Target, 7,8-dihydroneopterin aldolase from Chitinophagaceae (possibly one domain of it): MYSIHLNNCRFYAFHGMHEEETTVGAPFEVSLRADFEVESAIKSLKETINYVEVFDCVRSHFGRAVPLLETLARQIVDDVYQLDPRIRKIEINIVKLNPPIAGFTGTIGVSYAKTF
Starting binder, a 73-residue minibinder: GRREREARTRALIEFVMRQMERFFRNGDEELLRRAATVLKRYYRADPELFFETLEDYGMQPEAEEYLLRYLAQ

Here is the predicted structure of the unmutated complex.
Amino acid sequence: MYSIHLNNCRFYAFHGMHEEETTVGAPFEVSLRADFEVESAIKSLKETINYVEVFDCVRSHFGRAVPLLETLARQIVDDVYQLDPRIRKIEINIVKLNPPIAGFTGTIGVSYAKTF
Amino acid sequence: GRREREARTRALIEFVMRQMERFFRNGDEELLRRAATVLKRYYRADPELFFETLEDYGMQPEAEEYLLRYLAQ
């Protein structure tokens, strides 16, 4: 079983529960892993997952604000699965790089995983 | 309580201040104006909390000058 990875993809977007977040936006970071099955060793692009299509799918979700990162994660995972039926598992991690949390100097995020 | 609400308000003000400084550095004029407008609403709603937050935040001088001019008008 092979996996493809999108690591540390940065987006500027307007996701969030707070009106301030949806008005001024904030930076986000996304990492995604898709596990897929093939019968033999990969020798050509048609035998692997098209990671450009996966990235474009992920990117499209950052043009449409949602309140909860959990919702965003599920929507992305379901849409990525539709790209290739050989996918057996997807894991996603979405990070809010500038969270509006009192006294907090780190990042916050959600992880979601689905097996098909 | 009131203490928790003020802490959340400060966090939101600081969030917008961080974004405003980013926009100021990058020349993102539309987003800079949005950030300043949001901050002006907080200033009008509770000037004491706003200036206390601004003082503790320590905004870059040029960005702070822009903000203060915006608040005046």

The binding site on the target mixes several surfaces. Tyr12, Phe14, Val24, Ala26, Pro27, Pro100, Ile101 and Ala102 offer aromatic or nonpolar contact. Glu20 and Glu21 bring negative charge, His18, Thr23 and Asn98 are polar, and Gly25 adds exposed backbone. The binder meets this site with two helices: helix 1 supplies most of the contacts, from Ala11 to Phe23, and helix 2 adds Leu31, Arg34, Val38 and Tyr42.

Every structure and every verdict on binding here was computed, not measured in a lab. All swaps are in the binder, and each step was compared with the current lead, which at first was the starting design.

## Step 1: Leu31→Ala

With Leu31→Ala in place, the target was predicted to be engaged far worse than by the current lead, which stayed as it was. Leu31, on helix 2, had packed against the target's Phe14. With alanine there, the model could not settle on a reliable placement for the binder. A likely reason is size: alanine offers much less nonpolar surface to an aromatic partner.

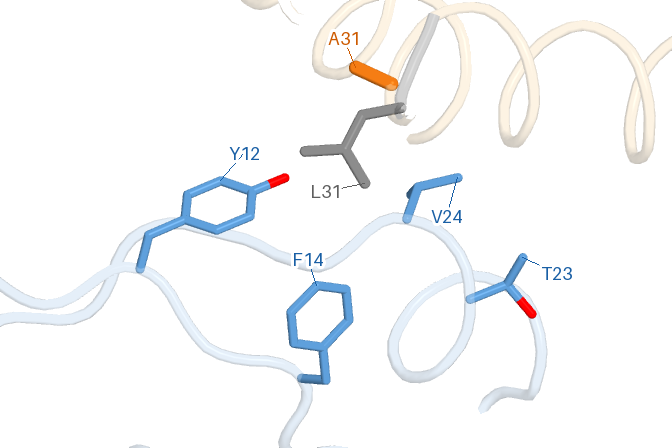
Leu31→Ala laid onto the earlier design's pose, with the old side chain in gray, the new one in orange and the target's Tyr12, Phe14, Thr23 and Val24 in blue. Throughout, dashed lines are the polar contacts of just the one model drawn; the discussion ignores those that don't recur across predictions.

## Step 2: Phe15→Lys/Gln19→Glu

Probably, Phe15→Lys/Gln19→Glu left the binder holding the target much less tightly, and the lead was kept. On helix 1, Phe15 had reached across the target's Glu20, Glu21, Val24, Ala26, Asn98 and Pro100. Gln19 had hydrogen-bonded to Tyr12, Asn98 and the backbone of Gly25, and packed on Val24. No trustworthy pose emerged for the pair. Lysine lacks phenylalanine's broad aromatic face, which may have mattered, but the two swaps can't be separated.

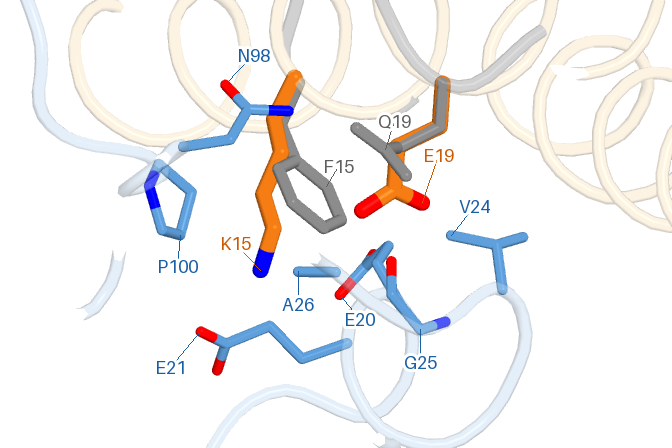
Phe15→Lys/Gln19→Glu laid onto the earlier design's pose, near the target's Glu20, Glu21, Val24, Gly25, Ala26, Asn98 and Pro100.

## Step 3: Arg18→Lys/Gln19→Asp

When Arg18→Lys/Gln19→Asp was introduced, the prediction was much looser binding, so the lead did not change. Arg18 had packed on the target's Asn98 and hydrogen-bonded to both its side chain and the backbone of Pro99, beside Gln19's own polar contacts. The modelled complex became too uncertain to say which contacts survived. Aspartate is shorter than glutamine and carries a charge, so it may have been a poor stand-in, though lysine's share is unknown.

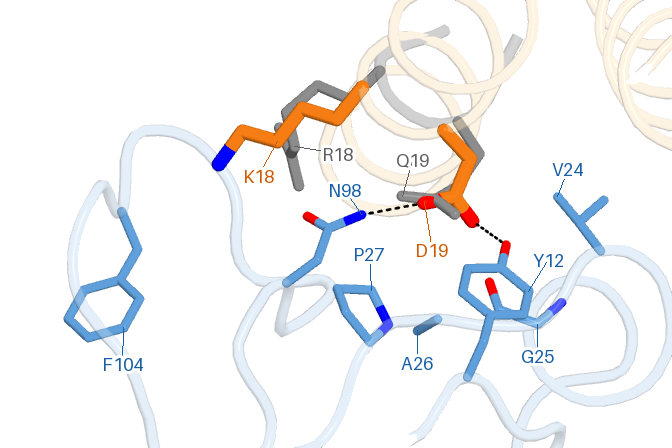
Arg18→Lys/Gln19→Asp, with the target's Tyr12, Val24, Gly25, Ala26, Pro27, Asn98 and Phe104.

## Step 4: Arg18→Met/Arg22→Tyr

What Arg18→Met/Arg22→Tyr did to predicted binding was weaken it severely, and the lead stood. Met18 still packed on the target's Asn98, but the hydrogen bonds to Asn98 and the Pro99 backbone were gone. Tyr22 packed on the target's Tyr12, as Arg22 had. Methionine's nonpolar side chain can't replace those hydrogen bonds, which may explain part of the loss.

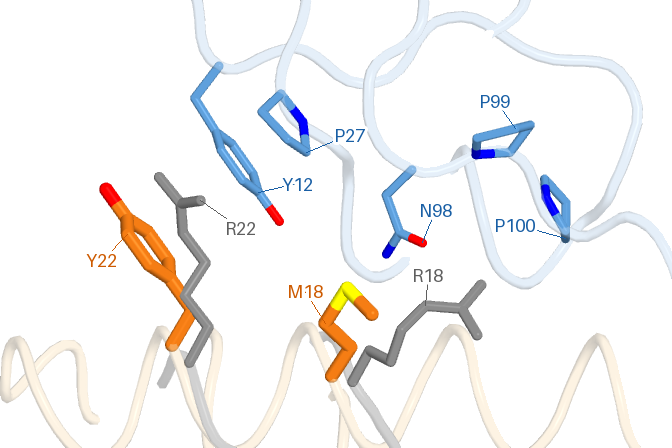
Arg18→Met/Arg22→Tyr, with the target's Tyr12, Pro27, Asn98, Pro99 and Pro100.

## Step 5: Val16→His/Arg22→Ile

With Val16→His/Arg22→Ile in place, the target was predicted to be engaged far worse than by the current lead, which carried on. Val16 had packed on the target's Glu20, and Arg22 on its Tyr12. The altered helix 1 could no longer be placed with any confidence. Histidine is larger and more polar than valine, a possible source of trouble, but nothing here isolates it from the change at 22.

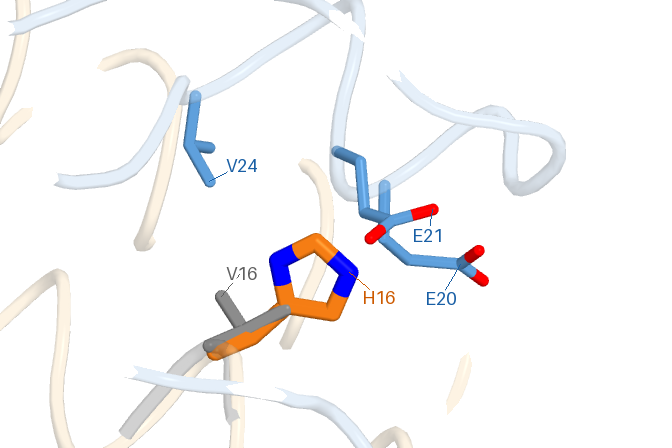
Val16→His laid onto the earlier design's pose, with the target's Glu20, Glu21 and Val24.

## Step 6: Arg22→Glu/Tyr42→Ala

Probably, Arg22→Glu/Tyr42→Ala left the binder holding the target about as tightly as before, and the lead was not replaced. Glu22 lost the packing on the target's Tyr12. Ala42, on helix 2, lost both the packing and the hydrogen bond that Tyr42 had made with the target's Glu20. Meanwhile the binder's Arg41 gained a salt bridge with the target's Glu19. That attraction between opposite charges may have offset the losses.

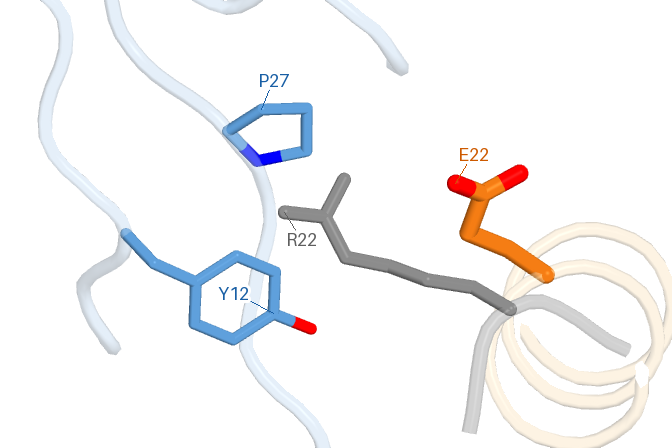
Arg22→Glu/Tyr42→Ala, shown near the target's Tyr12 and Pro27.

## Step 7: Arg18→Glu

When Arg18→Glu was introduced, the prediction was essentially steady binding, and the lead remained in place. Arg18 had bonded to the target's Asn98 and the Pro99 backbone while packing on Asn98. Glu18 kept only the hydrogen bond to Asn98. Glutamate is polar enough to preserve that link, which may be why reversing the charge cost so little.

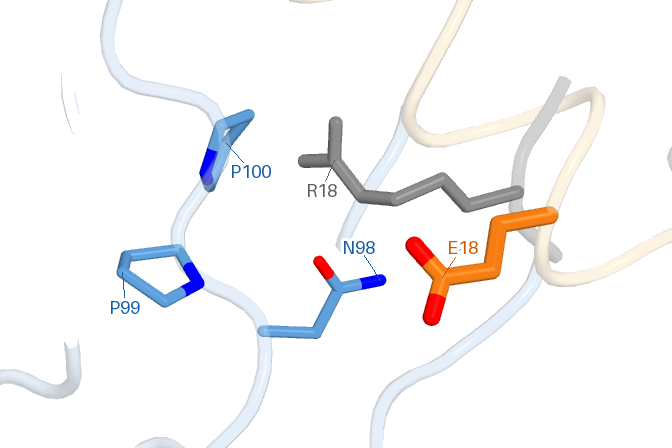
Arg18→Glu, with the target's Asn98, Pro99 and Pro100.

## Step 8: Phe15→Leu

What Phe15→Leu did to predicted binding was weaken it drastically, leaving the lead untouched. This was a swap on its own, replacing one nonpolar side chain with another. Even so, the broad set of target contacts made by Phe15, from Glu20 to Pro100, gave way to a pose the model did not trust. Leucine is smaller and not aromatic, so it probably fills this part of the site less well.

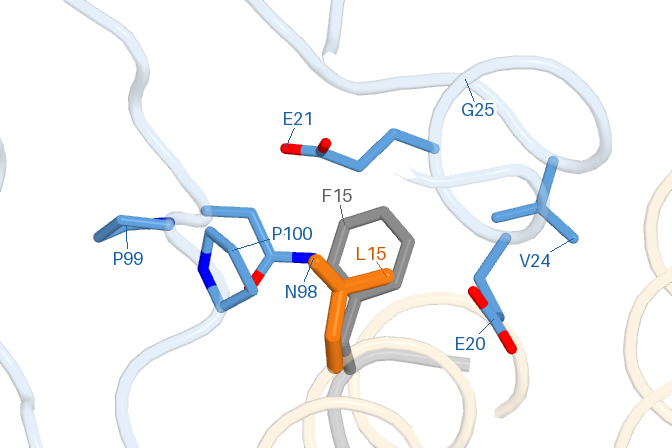
Phe15→Leu, with the target's Glu20, Glu21, Val24, Gly25, Asn98, Pro99 and Pro100.

## Step 9: Phe15→Arg/Leu31→Phe

With Phe15→Arg/Leu31→Phe in place, the target was predicted to be engaged far worse than by the current lead, which was retained. The pair altered helix 1 where it covered the target's Val24, Ala26 and Pro100, and helix 2 where it met the target's Phe14. Neither new side chain had a dependable position. Arginine puts charge where an aromatic ring had been, a plausible problem, while the effect of Phe31 alone stays unknown.

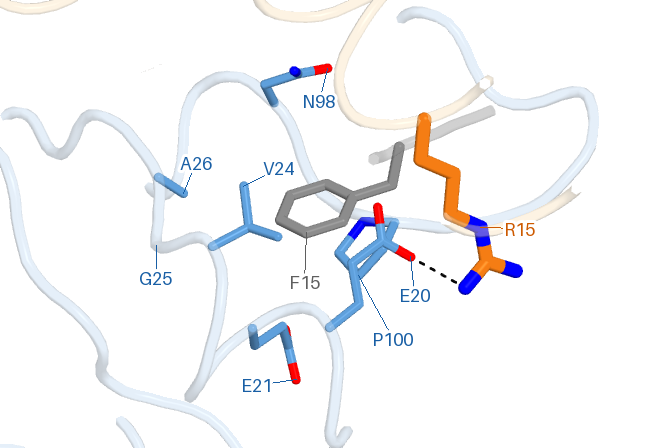
Phe15→Arg, with the target's Glu20, Glu21, Val24, Gly25, Ala26, Asn98 and Pro100.

## Step 10: Tyr42→Glu

Probably, Tyr42→Glu left the binder holding the target far less tightly, so the lead went forward unaltered. Tyr42 had packed on the target's Glu20 and hydrogen-bonded to it. With glutamate, the predicted arrangement was no longer reliable. Two negative charges facing each other would tend to repel, which fits this result.

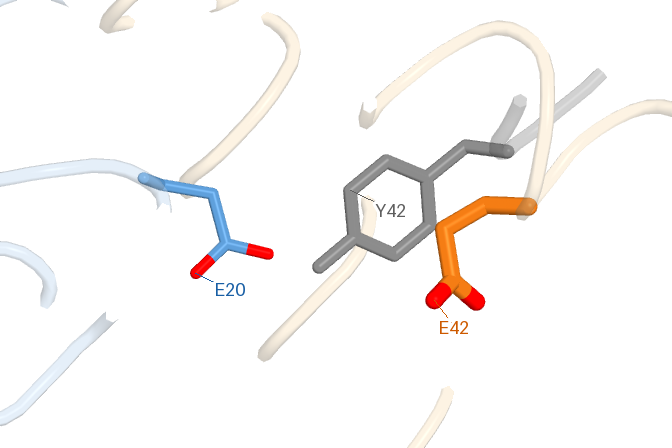
Tyr42→Glu laid onto the earlier design's pose, facing the target's Glu20.

## Step 11: Arg18→Glu/Phe23→Met

When Arg18→Glu/Phe23→Met was introduced, the prediction was tighter binding, and this pair became the current lead. Glu18 again kept its hydrogen bond to the target's Asn98. Phe23 had packed on the target's Tyr12 and Val24, while Met23 kept only Tyr12. Since Arg18→Glu alone had made little difference, the gain seems to depend on Met23, though the contacts don't show why.

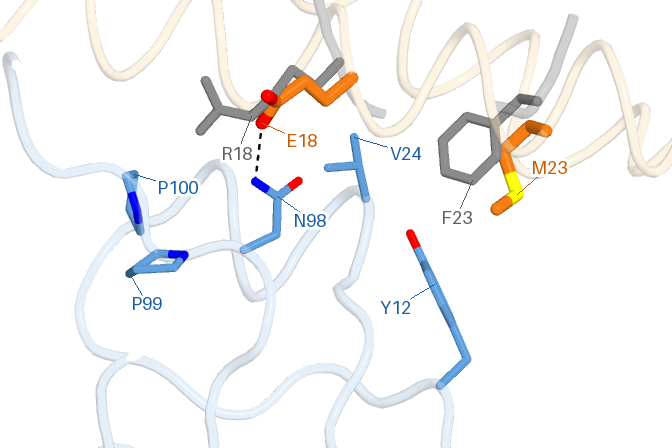
Arg18→Glu/Phe23→Met, with the target's Tyr12, Val24, Asn98, Pro99 and Pro100.

## Step 12: Ala11→Glu

What Ala11→Glu did to predicted binding was weaken it greatly, so the new lead was kept. Ala11, on helix 1, had packed on the target's Ile101 and Ala102; Glu11 touched only Ala102. Elsewhere, the binder's Phe15 lost its contact with the target's Val24 and Ala35 gained one. A large, charged side chain probably suits this small, nonpolar spot poorly.

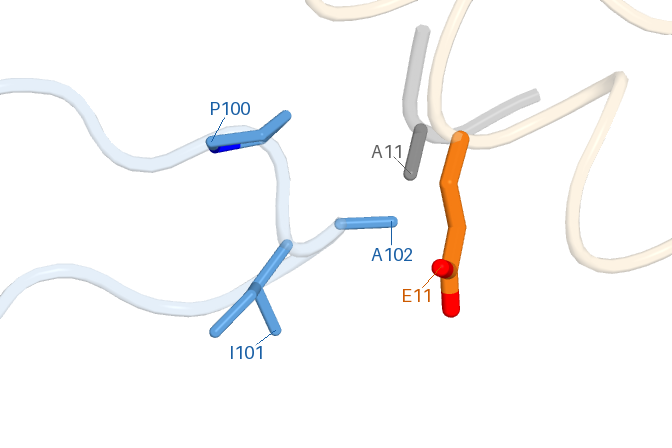
Ala11→Glu, with the target's Pro100, Ile101 and Ala102.

## Step 13: Met23→Gln

With Met23→Gln in place, the target was predicted to be engaged better than by the current lead, and the swap was carried forward. Met23 had packed on the target's Tyr12; Gln23 hydrogen-bonded to it instead. Glutamine's polar side chain can make a bond that methionine's cannot, which may account for the gain.

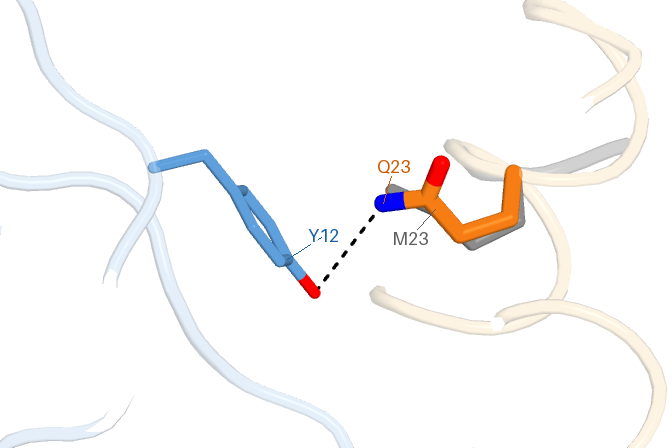
Met23→Gln, beside the target's Tyr12.

## Step 14: Ala11→Ser/Leu31→Asn

Probably, Ala11→Ser/Leu31→Asn left the binder holding the target much less tightly, and the lead held its place. Ser11 lost the target's Ile101 but kept Ala102. Leu31 had packed on the target's Tyr12 and Phe14, while Asn31 made only slight contact with Phe14. The binder's Arg34 also lost its hold on the target's Thr23, though Val16 and Val38 picked up Val24. Both swaps put polar groups in nonpolar spots, a likely but shared cause.

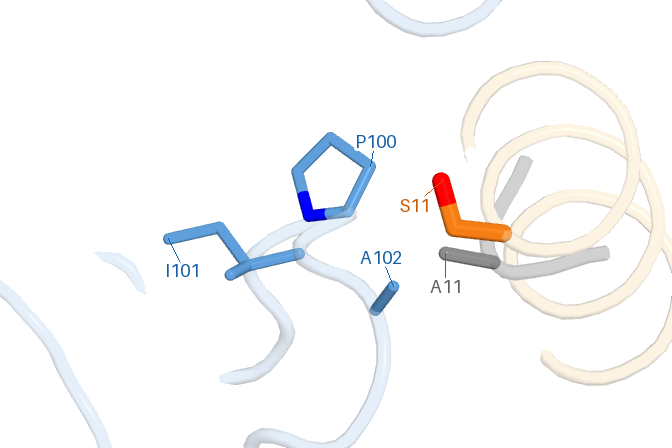
Ala11→Ser, with the target's Pro100, Ile101 and Ala102.

## Step 15: Leu12→Tyr

When Leu12→Tyr was introduced, the prediction was looser binding, so the lead stayed put. Leu12, on helix 1, had packed on the target's His18, Glu20 and Pro100. Tyr12 of the binder kept all of that and added a hydrogen bond to His18. The contacts therefore don't explain the drop; tyrosine's extra bulk is one possibility.

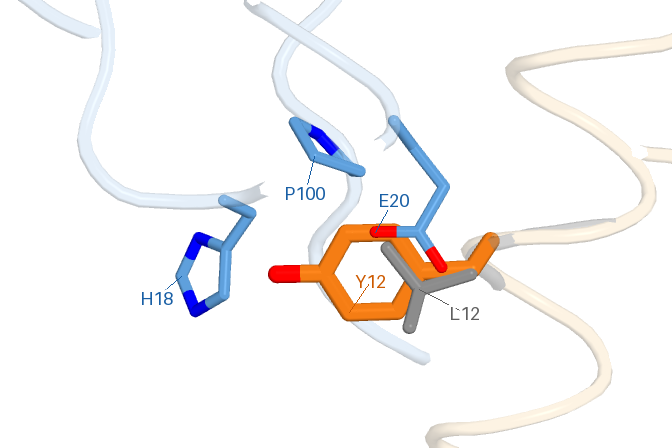
Leu12→Tyr, with the target's His18, Glu20 and Pro100.

## Step 16: Arg8→Lys

What Arg8→Lys did to predicted binding was leave it much as it was, and the lead was not updated. Arg8 sits near the start of helix 1 and had only grazed the target's Ala102. Lys8 made no lasting contact. Both side chains are positively charged, and so marginal a contact probably had little to lose.

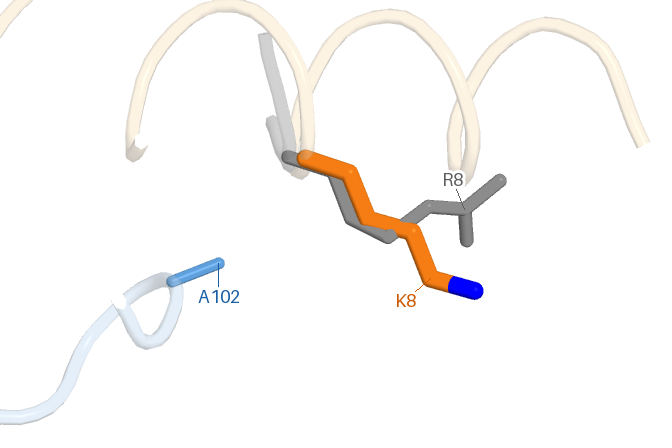
Arg8→Lys, near the target's Ala102.

## Step 17: Ala35→Met

With Ala35→Met in place, the target was predicted to be engaged far worse than by the current lead, which remained. Ala35, on helix 2, had lightly brushed the target's Val24, whereas Met35 packed on it, joined by the binder's Val16 and Leu31. Gln23, however, traded its hydrogen bond with the target's Tyr12 for simple packing. Methionine's greater size may have disturbed the fit, despite the added contacts.

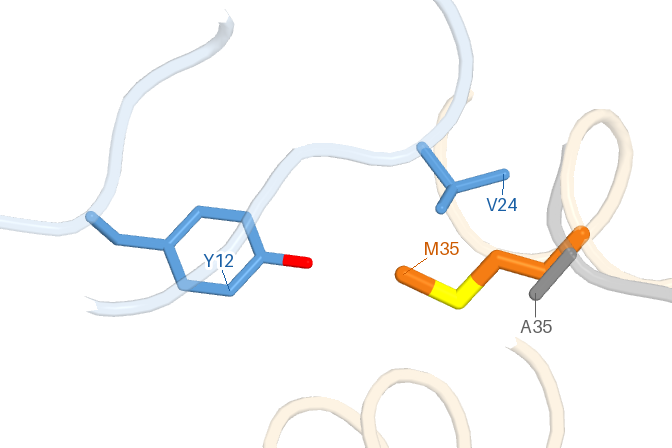
Ala35→Met, with the target's Tyr12 and Val24.

## Step 18: Leu12→Phe/Arg34→Lys

Probably, Leu12→Phe/Arg34→Lys left the binder holding the target less tightly, and the lead was unchanged. Phe12 kept Leu12's packing on the target's His18, Glu20 and Pro100. Lys34 lost Arg34's hydrogen bond to the Thr23 backbone and only skimmed Thr23 and Val24, while the binder's Arg41 gained a salt bridge with Glu19. The lost hydrogen bond may have contributed, but the pair leaves the cause open.

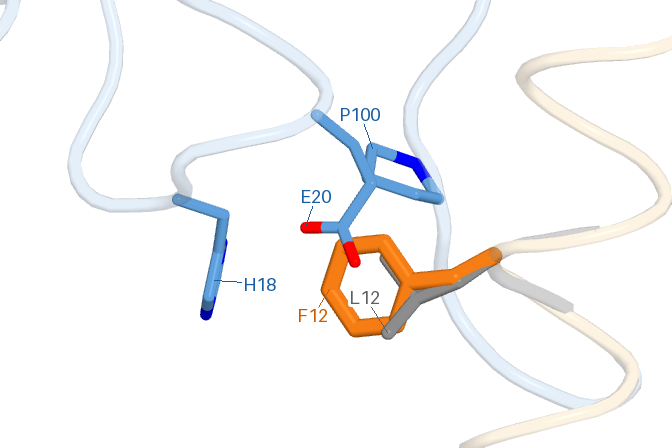
Leu12→Phe, with the target's His18, Glu20 and Pro100.

## The final design

The best design overall was the lead from step 13, which carries Arg18→Glu and Phe23→Gln relative to the start. It was predicted to bind far better than the starting design, with a confident interface.

Final binder: GRREREARTRALIEFVMEQMERQFRNGDEELLRRAATVLKRYYRADPELFFETLEDYGMQPEAEEYLLRYLAQ

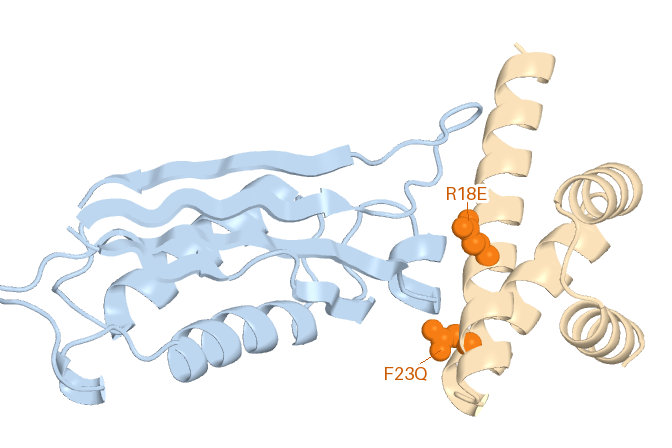
The whole final complex, with the target in pale blue, the binder in pale orange and the side chains that differ from the start as orange spheres.

## What this target wants from a binder

The predictions favor a large aromatic side chain at binder position 15, spread over the target's Glu20, Val24, Ala26 and Pro100. Leucine failed to hold the predicted binding there by itself, and lysine and arginine fared no better in pairs. Position 31 favors leucine against the target's Tyr12 and Phe14: alanine alone was far worse, and asparagine and phenylalanine did poorly in company.

Small side chains look best at 11 and 35. Glutamate at 11 and methionine at 35 were each costly, and serine at 11 came out badly alongside another swap. Leucine is favored at 12, since tyrosine weakened predicted binding despite keeping the contacts, and phenylalanine did so in a pair.

Polar groups pay off in particular places. Glutamine at 23 can hydrogen-bond to the target's Tyr12, and glutamate at 18 can do so with Asn98, although at 18 it roughly matched arginine when tested alone. Arginine at 34 holds the Thr23 backbone in the final model, but its value was never isolated.

Near the target's Glu20, a negative charge at 42 is best avoided. Tyrosine serves there, yet it may not be essential, because alanine was tolerated alongside glutamate at 22. Position 8 seems free to vary between arginine and lysine. Positions 16, 19 and 22 were changed only in combination, so advice there stays tentative: keeping valine, glutamine and arginine is the choice the predictions best support.